The target is the bacterial nitrogen fixation protein NifT.

Target sequence: MKVMIRKTATGHSAYVAKKDLEELIVEMENPALWGGKVTLANGWQLELPAMAADTPLPITVEARKL

Starting minibinder sequence: GGGEEEEMSEEEAIDVLIEEMPDYLREFLRRKAGRVSVADAAQGAYMLAVEFYDRYKKRDPRLARRVRKFMAESDPSEMAKVFFEILRRFAQ

Predicted complex (target, then binder):
Amino acid sequence: MKVMIRKTATGHSAYVAKKDLEELIVEMENPALWGGKVTLANGWQLELPAMAADTPLPITVEARKL
Amino acid sequence: GGGEEEEMSEEEAIDVLIEEMPDYLREFLRRKAGRVSVADAAQGAYMLAVEFYDRYKKRDPRLARRVRKFMAESDPSEMAKVFFEILRRFAQ
Repeated sequence: MKVMIRKTATGHSAYVAKKDLEELIVEMENPALWGGKVTLANGWQLELPAMAADTPLPITVEARKL
Repeated sequence: GGGEEEEMSEEEAIDVLIEEMPDYLREFLRRKAGRVSVADAAQGAYMLAVEFYDRYKKRDPRLARRVRKFMAESDPSEMAKVFFEILRRFAQ
């Protein structure tokens, strides 16, 4: 599914346009964000693609809901 | 949910973004000195769309949601295309 990752004042958020759903990312398996699982505030887990650590935000990526 | 979920075309997104954010585009062009990579263009388009959403979410929430949906549904190559067209129109 396509998700837009952006910085927020306290961290990061994920927006899923198909669901009109925006949730804070509250846990990251990889501290660099990319290439691992993230947990959203609603309990969803997404697997993010491998990207460079300095990837500019915001950006839309293809993620897999676990 | 009628107008809240109206799909936005690439052409409509170009028209909205170019009309509402000229200061950002002028600064972007100044920094890039006339060469813009695909990655730079994608970043520029996403930043422009986010700035538009943040500015308009209270003033015109329907339009702001349409822009957010468009940018969230667009991959970097699609967003770069939008930004290159905006730059082309400013270069005239």

All structures and binding effects described here were computed, and none was measured.

## Mutant 1: A72→L

The substitution A72→L enlarged a side chain in helix 4 of the binder. What the alanine touched was unclear, because the starting design could not be placed reliably on NifT. The mutant scored below the parent sequence and was dropped. Its placement was also uncertain, so no contact explained the difference.

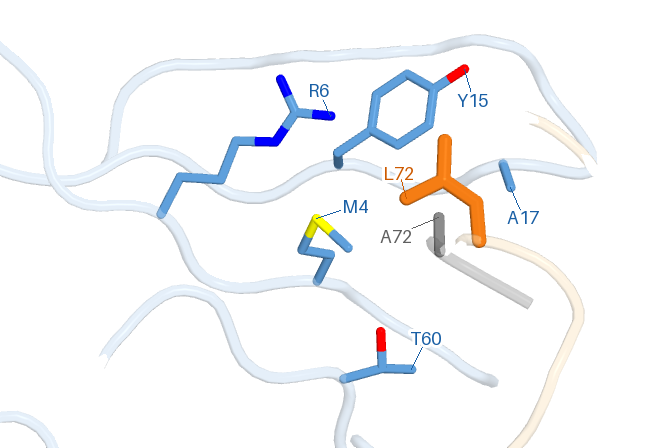
A72→L, with the old side chain in gray, the new one in orange, and target residues M4, R6, Y15, A17 and T60 in blue. Throughout, dashed lines are the polar contacts of just the one model drawn; only those that persist from model to model count as bonds in the text.

## Mutant 2: Y46→L, A72→T, D75→A

This mutant combined Y46→L in helix 3, A72→T in helix 4 and D75→A in the following loop, all binder positions without dependable contacts. It was a poorer predicted binder than the parent sequence and was not kept. No clear binding mode emerged, and the three effects could not be separated.

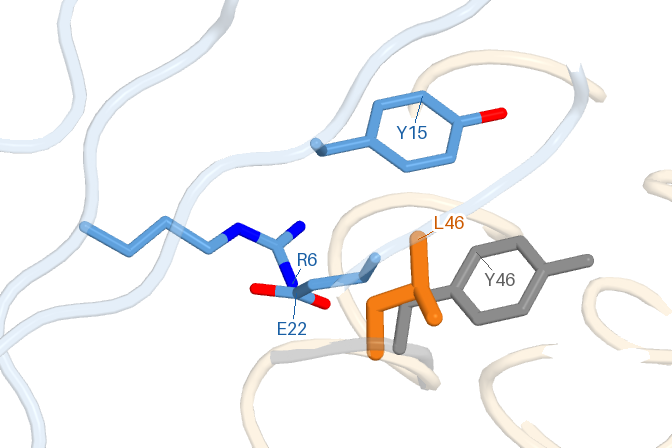
Y46→L near target R6, Y15 and E22, with the parent binder laid onto the mutant's pose.

## Mutant 3: R68→W

In the binder's helix 4, R68→W exchanged a positive residue with no established partners for a bulky aromatic one. The substitution was expected to hurt, and the starting design remained the parent sequence. The modelled complex was again too uncertain to suggest why.

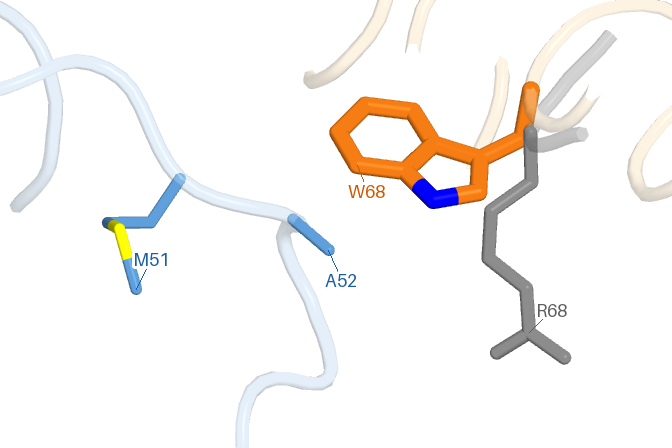
R68→W near target M51 and A52, with the parent binder laid onto the mutant's pose.

## Mutant 4: A45→G, D54→E, E78→N

The binder received A45→G and D54→E in helix 3, along with E78→N in helix 5. None of the old residues had contacts that could be trusted. The mutant scored far above the parent sequence and replaced it.

The binder now took up a defined position, with its E54 forming a salt bridge to R6 on a target strand. Glutamate is one methylene longer than aspartate and may have reached the arginine more easily. G45 and N78 made no lasting contact with NifT, but they could have altered the binder's own helices, so the gain belonged to the three substitutions together.

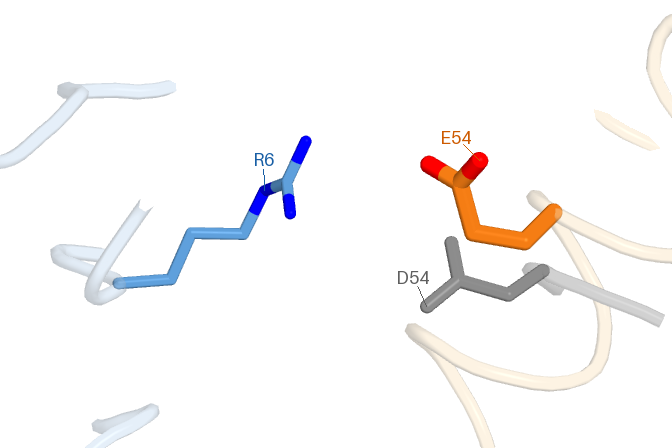
D54→E beside target R6.

## Mutant 5: R68→E, K69→R, S74→L

R68→E, K69→R and S74→L were made together. Binder R68 had rested against target Y15 and formed salt bridges with target D20 and E22. K69 had hydrogen-bonded to the backbone of target A17, and loop residue S74 had grazed target T60. The mutant was far inferior by the score and was discarded. It no longer docked convincingly. Placing a negative charge beside two target carboxylates was a plausible cause, although the other substitutions may have contributed.

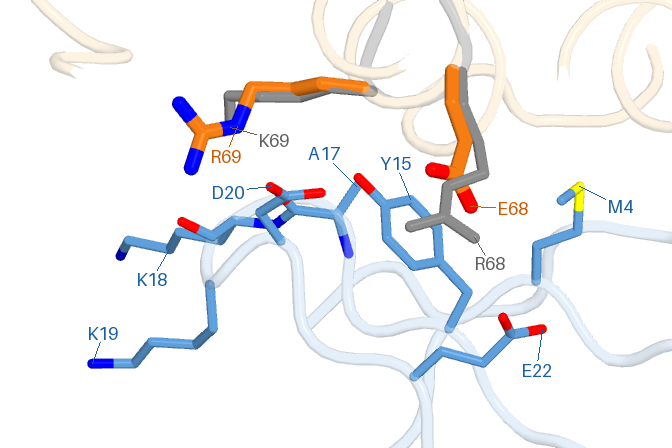
R68→E and K69→R laid onto the parent's pose, among target residues including Y15, A17, D20 and E22.

## Mutant 6: Y46→V

Y46→V replaced a tyrosine in the binder's helix 3 that had lain against target P58, I59 and T60. The result was a much poorer predicted binder, and the parent sequence stayed. The mutant had no reliable position on NifT. Valine was probably too short to cover the largely nonpolar patch that the flat ring had spanned.

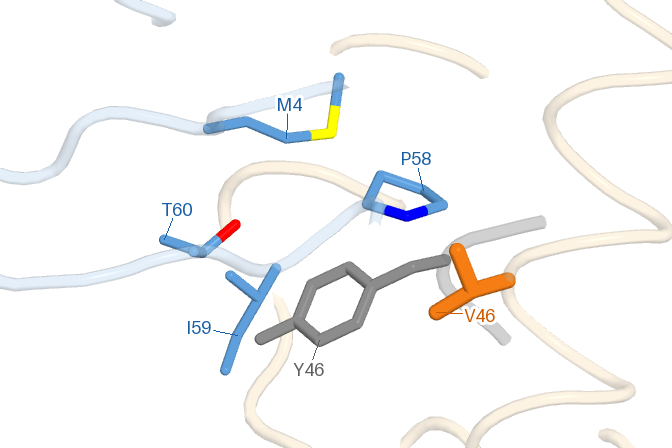
Y46→V with target M4, P58, I59 and T60.

## Mutant 7: Y46→S, R68→M, E73→V

Y46→S, R68→M and E73→V altered three interface residues of the binder. Y46 had covered target P58, I59 and T60, R68 had engaged target Y15, D20 and E22, and E73 in helix 4 had leaned on target A17. The combination scored far below the parent sequence and was set aside. Its binding mode was undefined, possibly because it lacked both the aromatic ring and the positive charge, though no single substitution could be blamed.

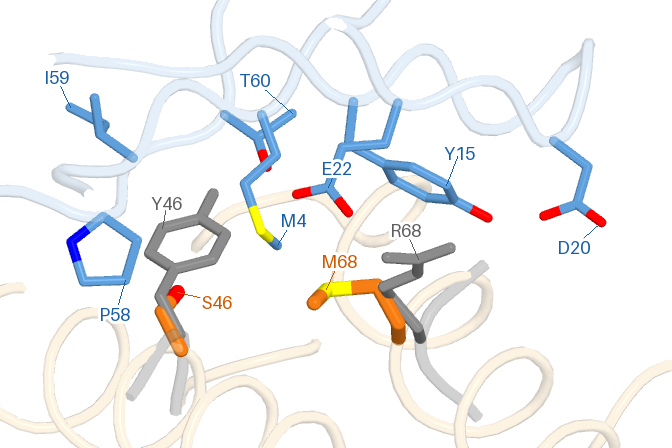
R68→M and Y46→S with target M4, Y15, D20, E22, P58, I59 and T60.

## Mutant 8: Y46→R

Y46→R put a long, charged side chain where the binder's tyrosine had met target P58, I59 and T60. This was expected to hurt binding greatly, so tyrosine was retained. The mutant could not be placed with any certainty. Together with the valine result, this suggested that the patch needed a broad, uncharged surface and that length alone was insufficient.

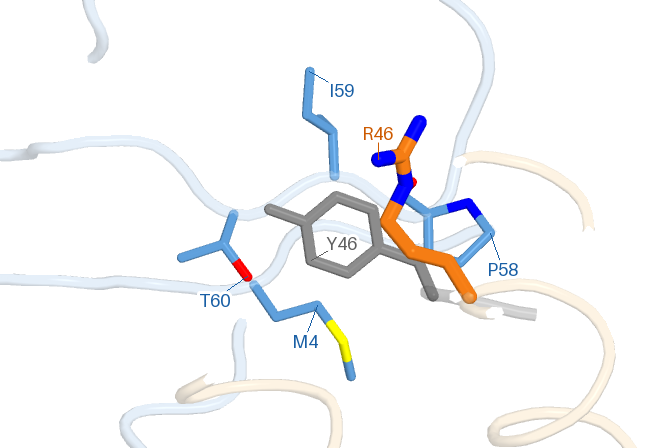
Y46→R with target M4, P58, I59 and T60.

## Mutant 9: R68→I

R68→I was tested alone, replacing the binder arginine that contacted target Y15 and paired with target D20 and E22. By the score it was far inferior to the parent sequence, and it was dropped. I68 still touched target Y15, and both it and binder V50 gained contact with target M4, but the salt bridges from position 68 were gone. The added nonpolar packing apparently could not make up for those charge pairs.

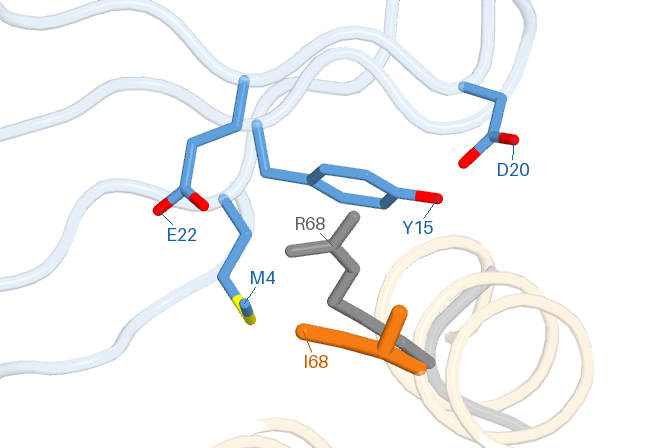
R68→I with target M4, Y15, D20 and E22.

## Mutant 10: E10→I, R68→E, A91→R

Here R68→E was accompanied by E10→I in helix 1 and A91→R in helix 5. Of these binder residues, only R68 had consistently touched the target, at Y15, D20 and E22. The mutant was a far poorer predicted binder and was not kept. It lost its defined placement, as mutant 5 had. Their shared charge reversal was the likeliest cause, though neither mutant isolated it.

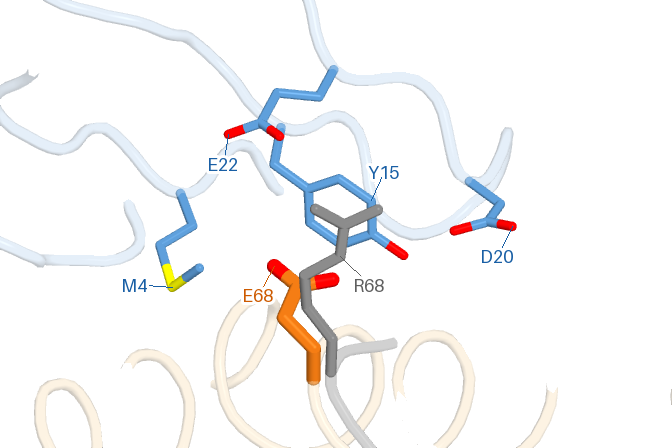
R68→E laid onto the parent's pose, with target M4, Y15, D20 and E22.

## Mutant 11: M47→E

M47→E introduced a negative charge into the binder's helix 3, where methionine had sat against target P58. The mutant was superior by the score and became the parent sequence. E47 only brushed L57 and P58 in the target loop, so the contacts did not explain the gain. Glutamate may simply have suited a partly exposed position at the edge of the interface.

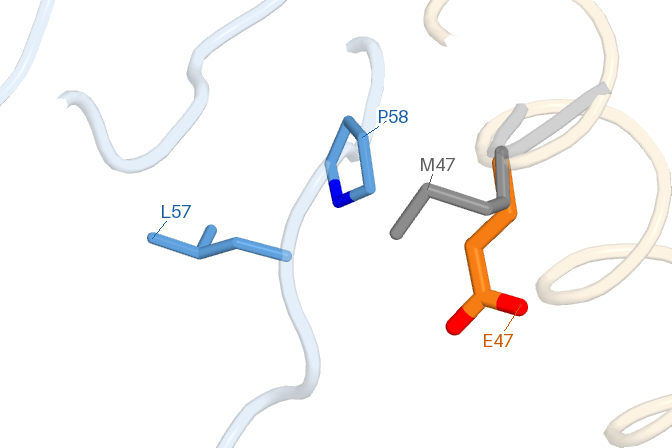
M47→E beside target L57 and P58.

## Mutant 12: A72→V

A72→V added bulk to a binder residue that had nestled against target M4 and Y15 and made a backbone hydrogen bond to target T60. It scored far below the parent sequence, and alanine stayed.

V72 kept all those contacts. Elsewhere, binder Q43 gained a hydrogen bond to the backbone of target L57, while binder E47 and R65 settled against target P58 and D20, respectively. The contacts therefore did not account for the loss. A β-branched side chain may have crowded a tight site or strained helix 4.

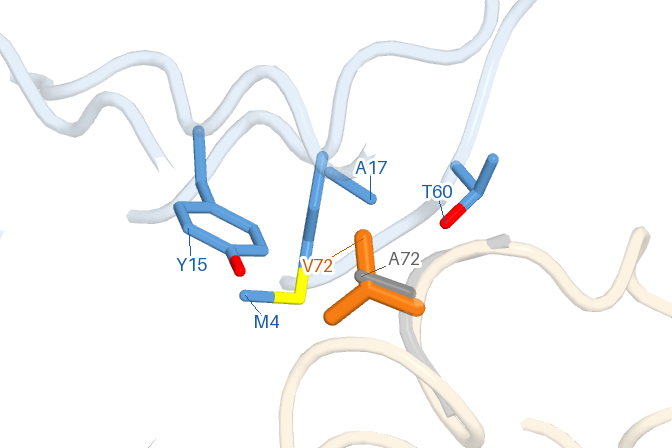
A72→V with target M4, Y15, A17 and T60.

## Mutant 13: A72→L

A72→L was tried again, now in a parent sequence whose alanine had defined contacts with target M4, Y15 and T60. The substitution was expected to hurt severely and was not carried forward. No dependable complex was obtained. Leucine is well suited to helices, so excess bulk seemed a better explanation than helix strain for both this result and the one with valine.

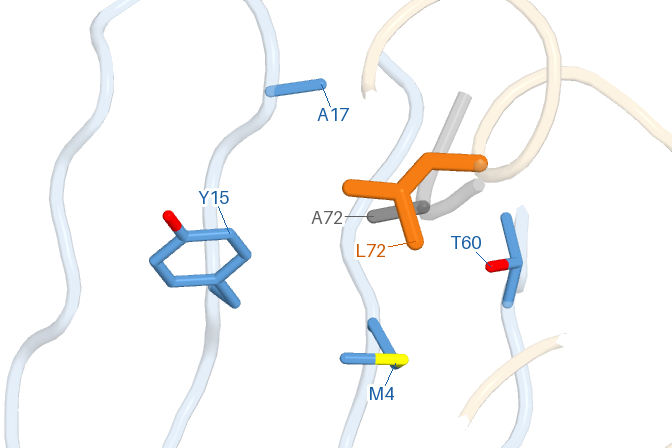
A72→L with target M4, Y15, A17 and T60.

## Mutant 14: Q43→N

Q43→N shortened an amide side chain in the binder's helix 3 that had rested on target P56. The mutant scored about level with the parent sequence, which was retained. N43 still reached P56, and binder E73 gained a backbone hydrogen bond to target K2. This contact with the target loop appeared to tolerate either amide length.

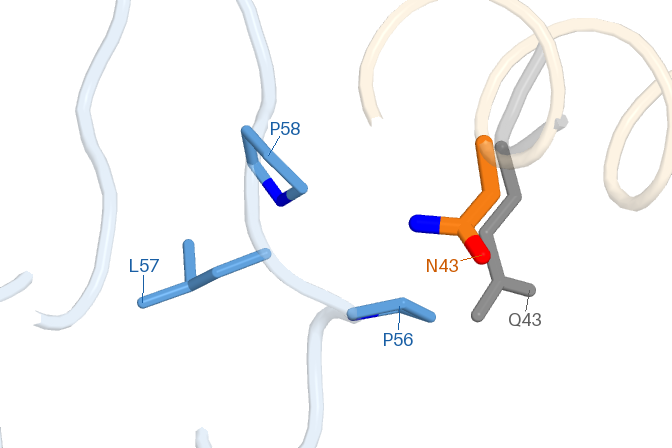
Q43→N beside target P56, L57 and P58.

## Mutant 15: Y46→W, A72→G, S74→E

This mutant carried Y46→W, A72→G and S74→E. Binder Y46 had contacted target P58, I59 and T60, A72 had met target M4, Y15 and T60, and S74 had lightly touched that same threonine. It was a much poorer predicted binder than the parent sequence and was discarded. Its position on NifT became uncertain. An oversized ring, a helix loosened by glycine or the added charge could each have been responsible.

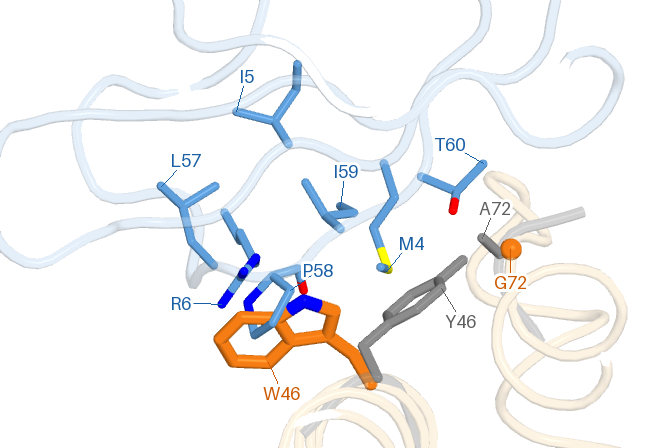
Y46→W and A72→G laid onto the parent's pose, among target residues including M4, P58, I59 and T60.

## Mutant 16: P76→F

P76→F placed an aromatic ring at the start of the binder's helix 5, where proline had lain against target I59. The substitution was expected to make little difference, and the parent sequence was unchanged. F76 also contacted I59, which suggested that either nonpolar side chain could serve there.

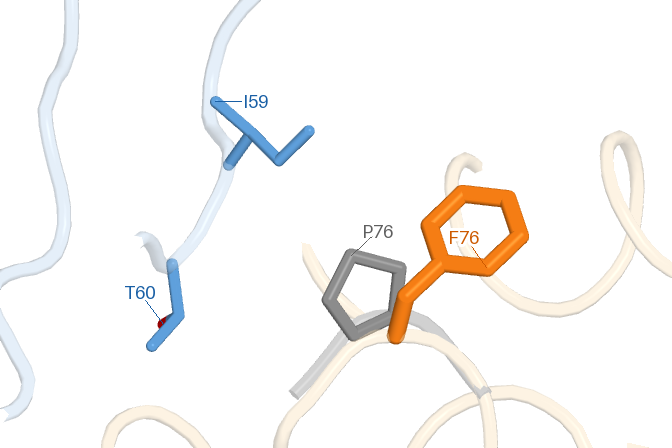
P76→F beside target I59 and T60.

## Mutant 17: R65→N

R65→N replaced an arginine in the binder's helix 4 that had formed a salt bridge with target D20. The mutant was inferior by the score, so arginine was kept. N65 made only glancing contact with target Y15 and D20. The short, neutral amide probably could not replace the attraction between opposite charges.

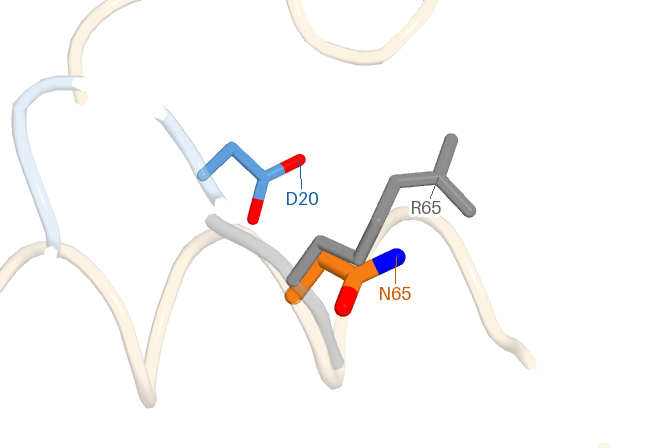
R65→N beside target D20.

## Mutant 18: E5→L

E5→L changed a residue in the binder's acidic N-terminal loop that had made no persistent contact with NifT. The mutant scored above the parent sequence and was adopted. L5 lay against target D20. Leucine is not a natural partner for a carboxylate, so the benefit may have come as much from removing a negative charge near D20 as from the new packing.

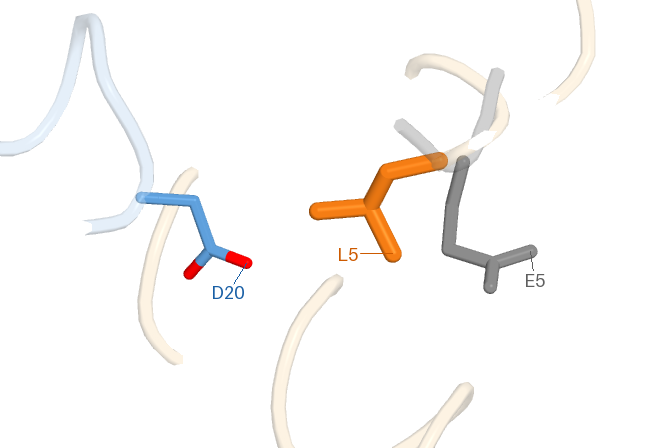
E5→L beside target D20.

## The final sequence and what the predictions favored

Mutant 18 ranked highest in the series. It carried E5→L, A45→G, M47→E, D54→E and E78→N, had a confidently modelled interface, and was a far better predicted binder than the starting design.

Final sequence: GGGELEEMSEEEAIDVLIEEMPDYLREFLRRKAGRVSVADAAQGGYELAVEFYERYKKRDPRLARRVRKFMAESDPSNMAKVFFEILRRFAQ

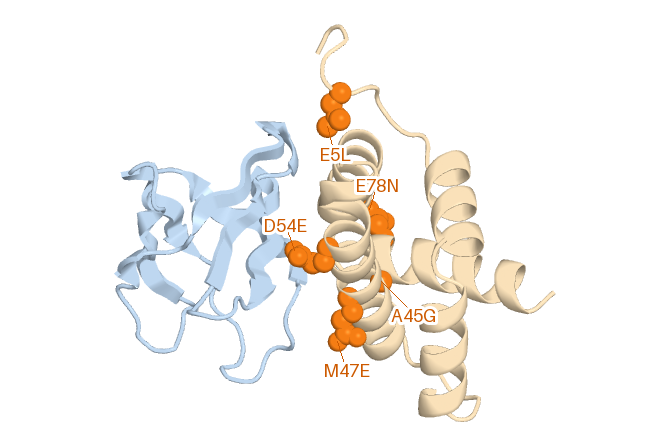
The whole final complex, with the target in pale blue, the binder in pale orange, and side chains that differ from the start as orange spheres.

The predictions favored a binder that met NifT mainly through helices 3 and 4, with closely fitted packing flanked by complementary charges. The packing called for tyrosine at binder position 46, over target P58, I59 and T60, and a small alanine at 72, against target M4 and Y15. The favored charges were arginine at 68 for target D20 and E22, and arginine at 65 for D20. Glutamate at 54 paired with target R6, although its benefit was never tested alone.

Around these, binder V50 contacted target R6 and P58, and binder K69 and E73 held target A17, with their individual importance unresolved. Binder position 43 accepted either amide, and 76 accepted proline or phenylalanine. Glutamate was preferred to methionine at 47, and leucine to glutamate at 5.

The changes to avoid, according to the predictions, were replacing the binder's Y46, enlarging A72, removing the positive charge at 65 or 68 and, more tentatively, placing acidic side chains near target D20 and E22.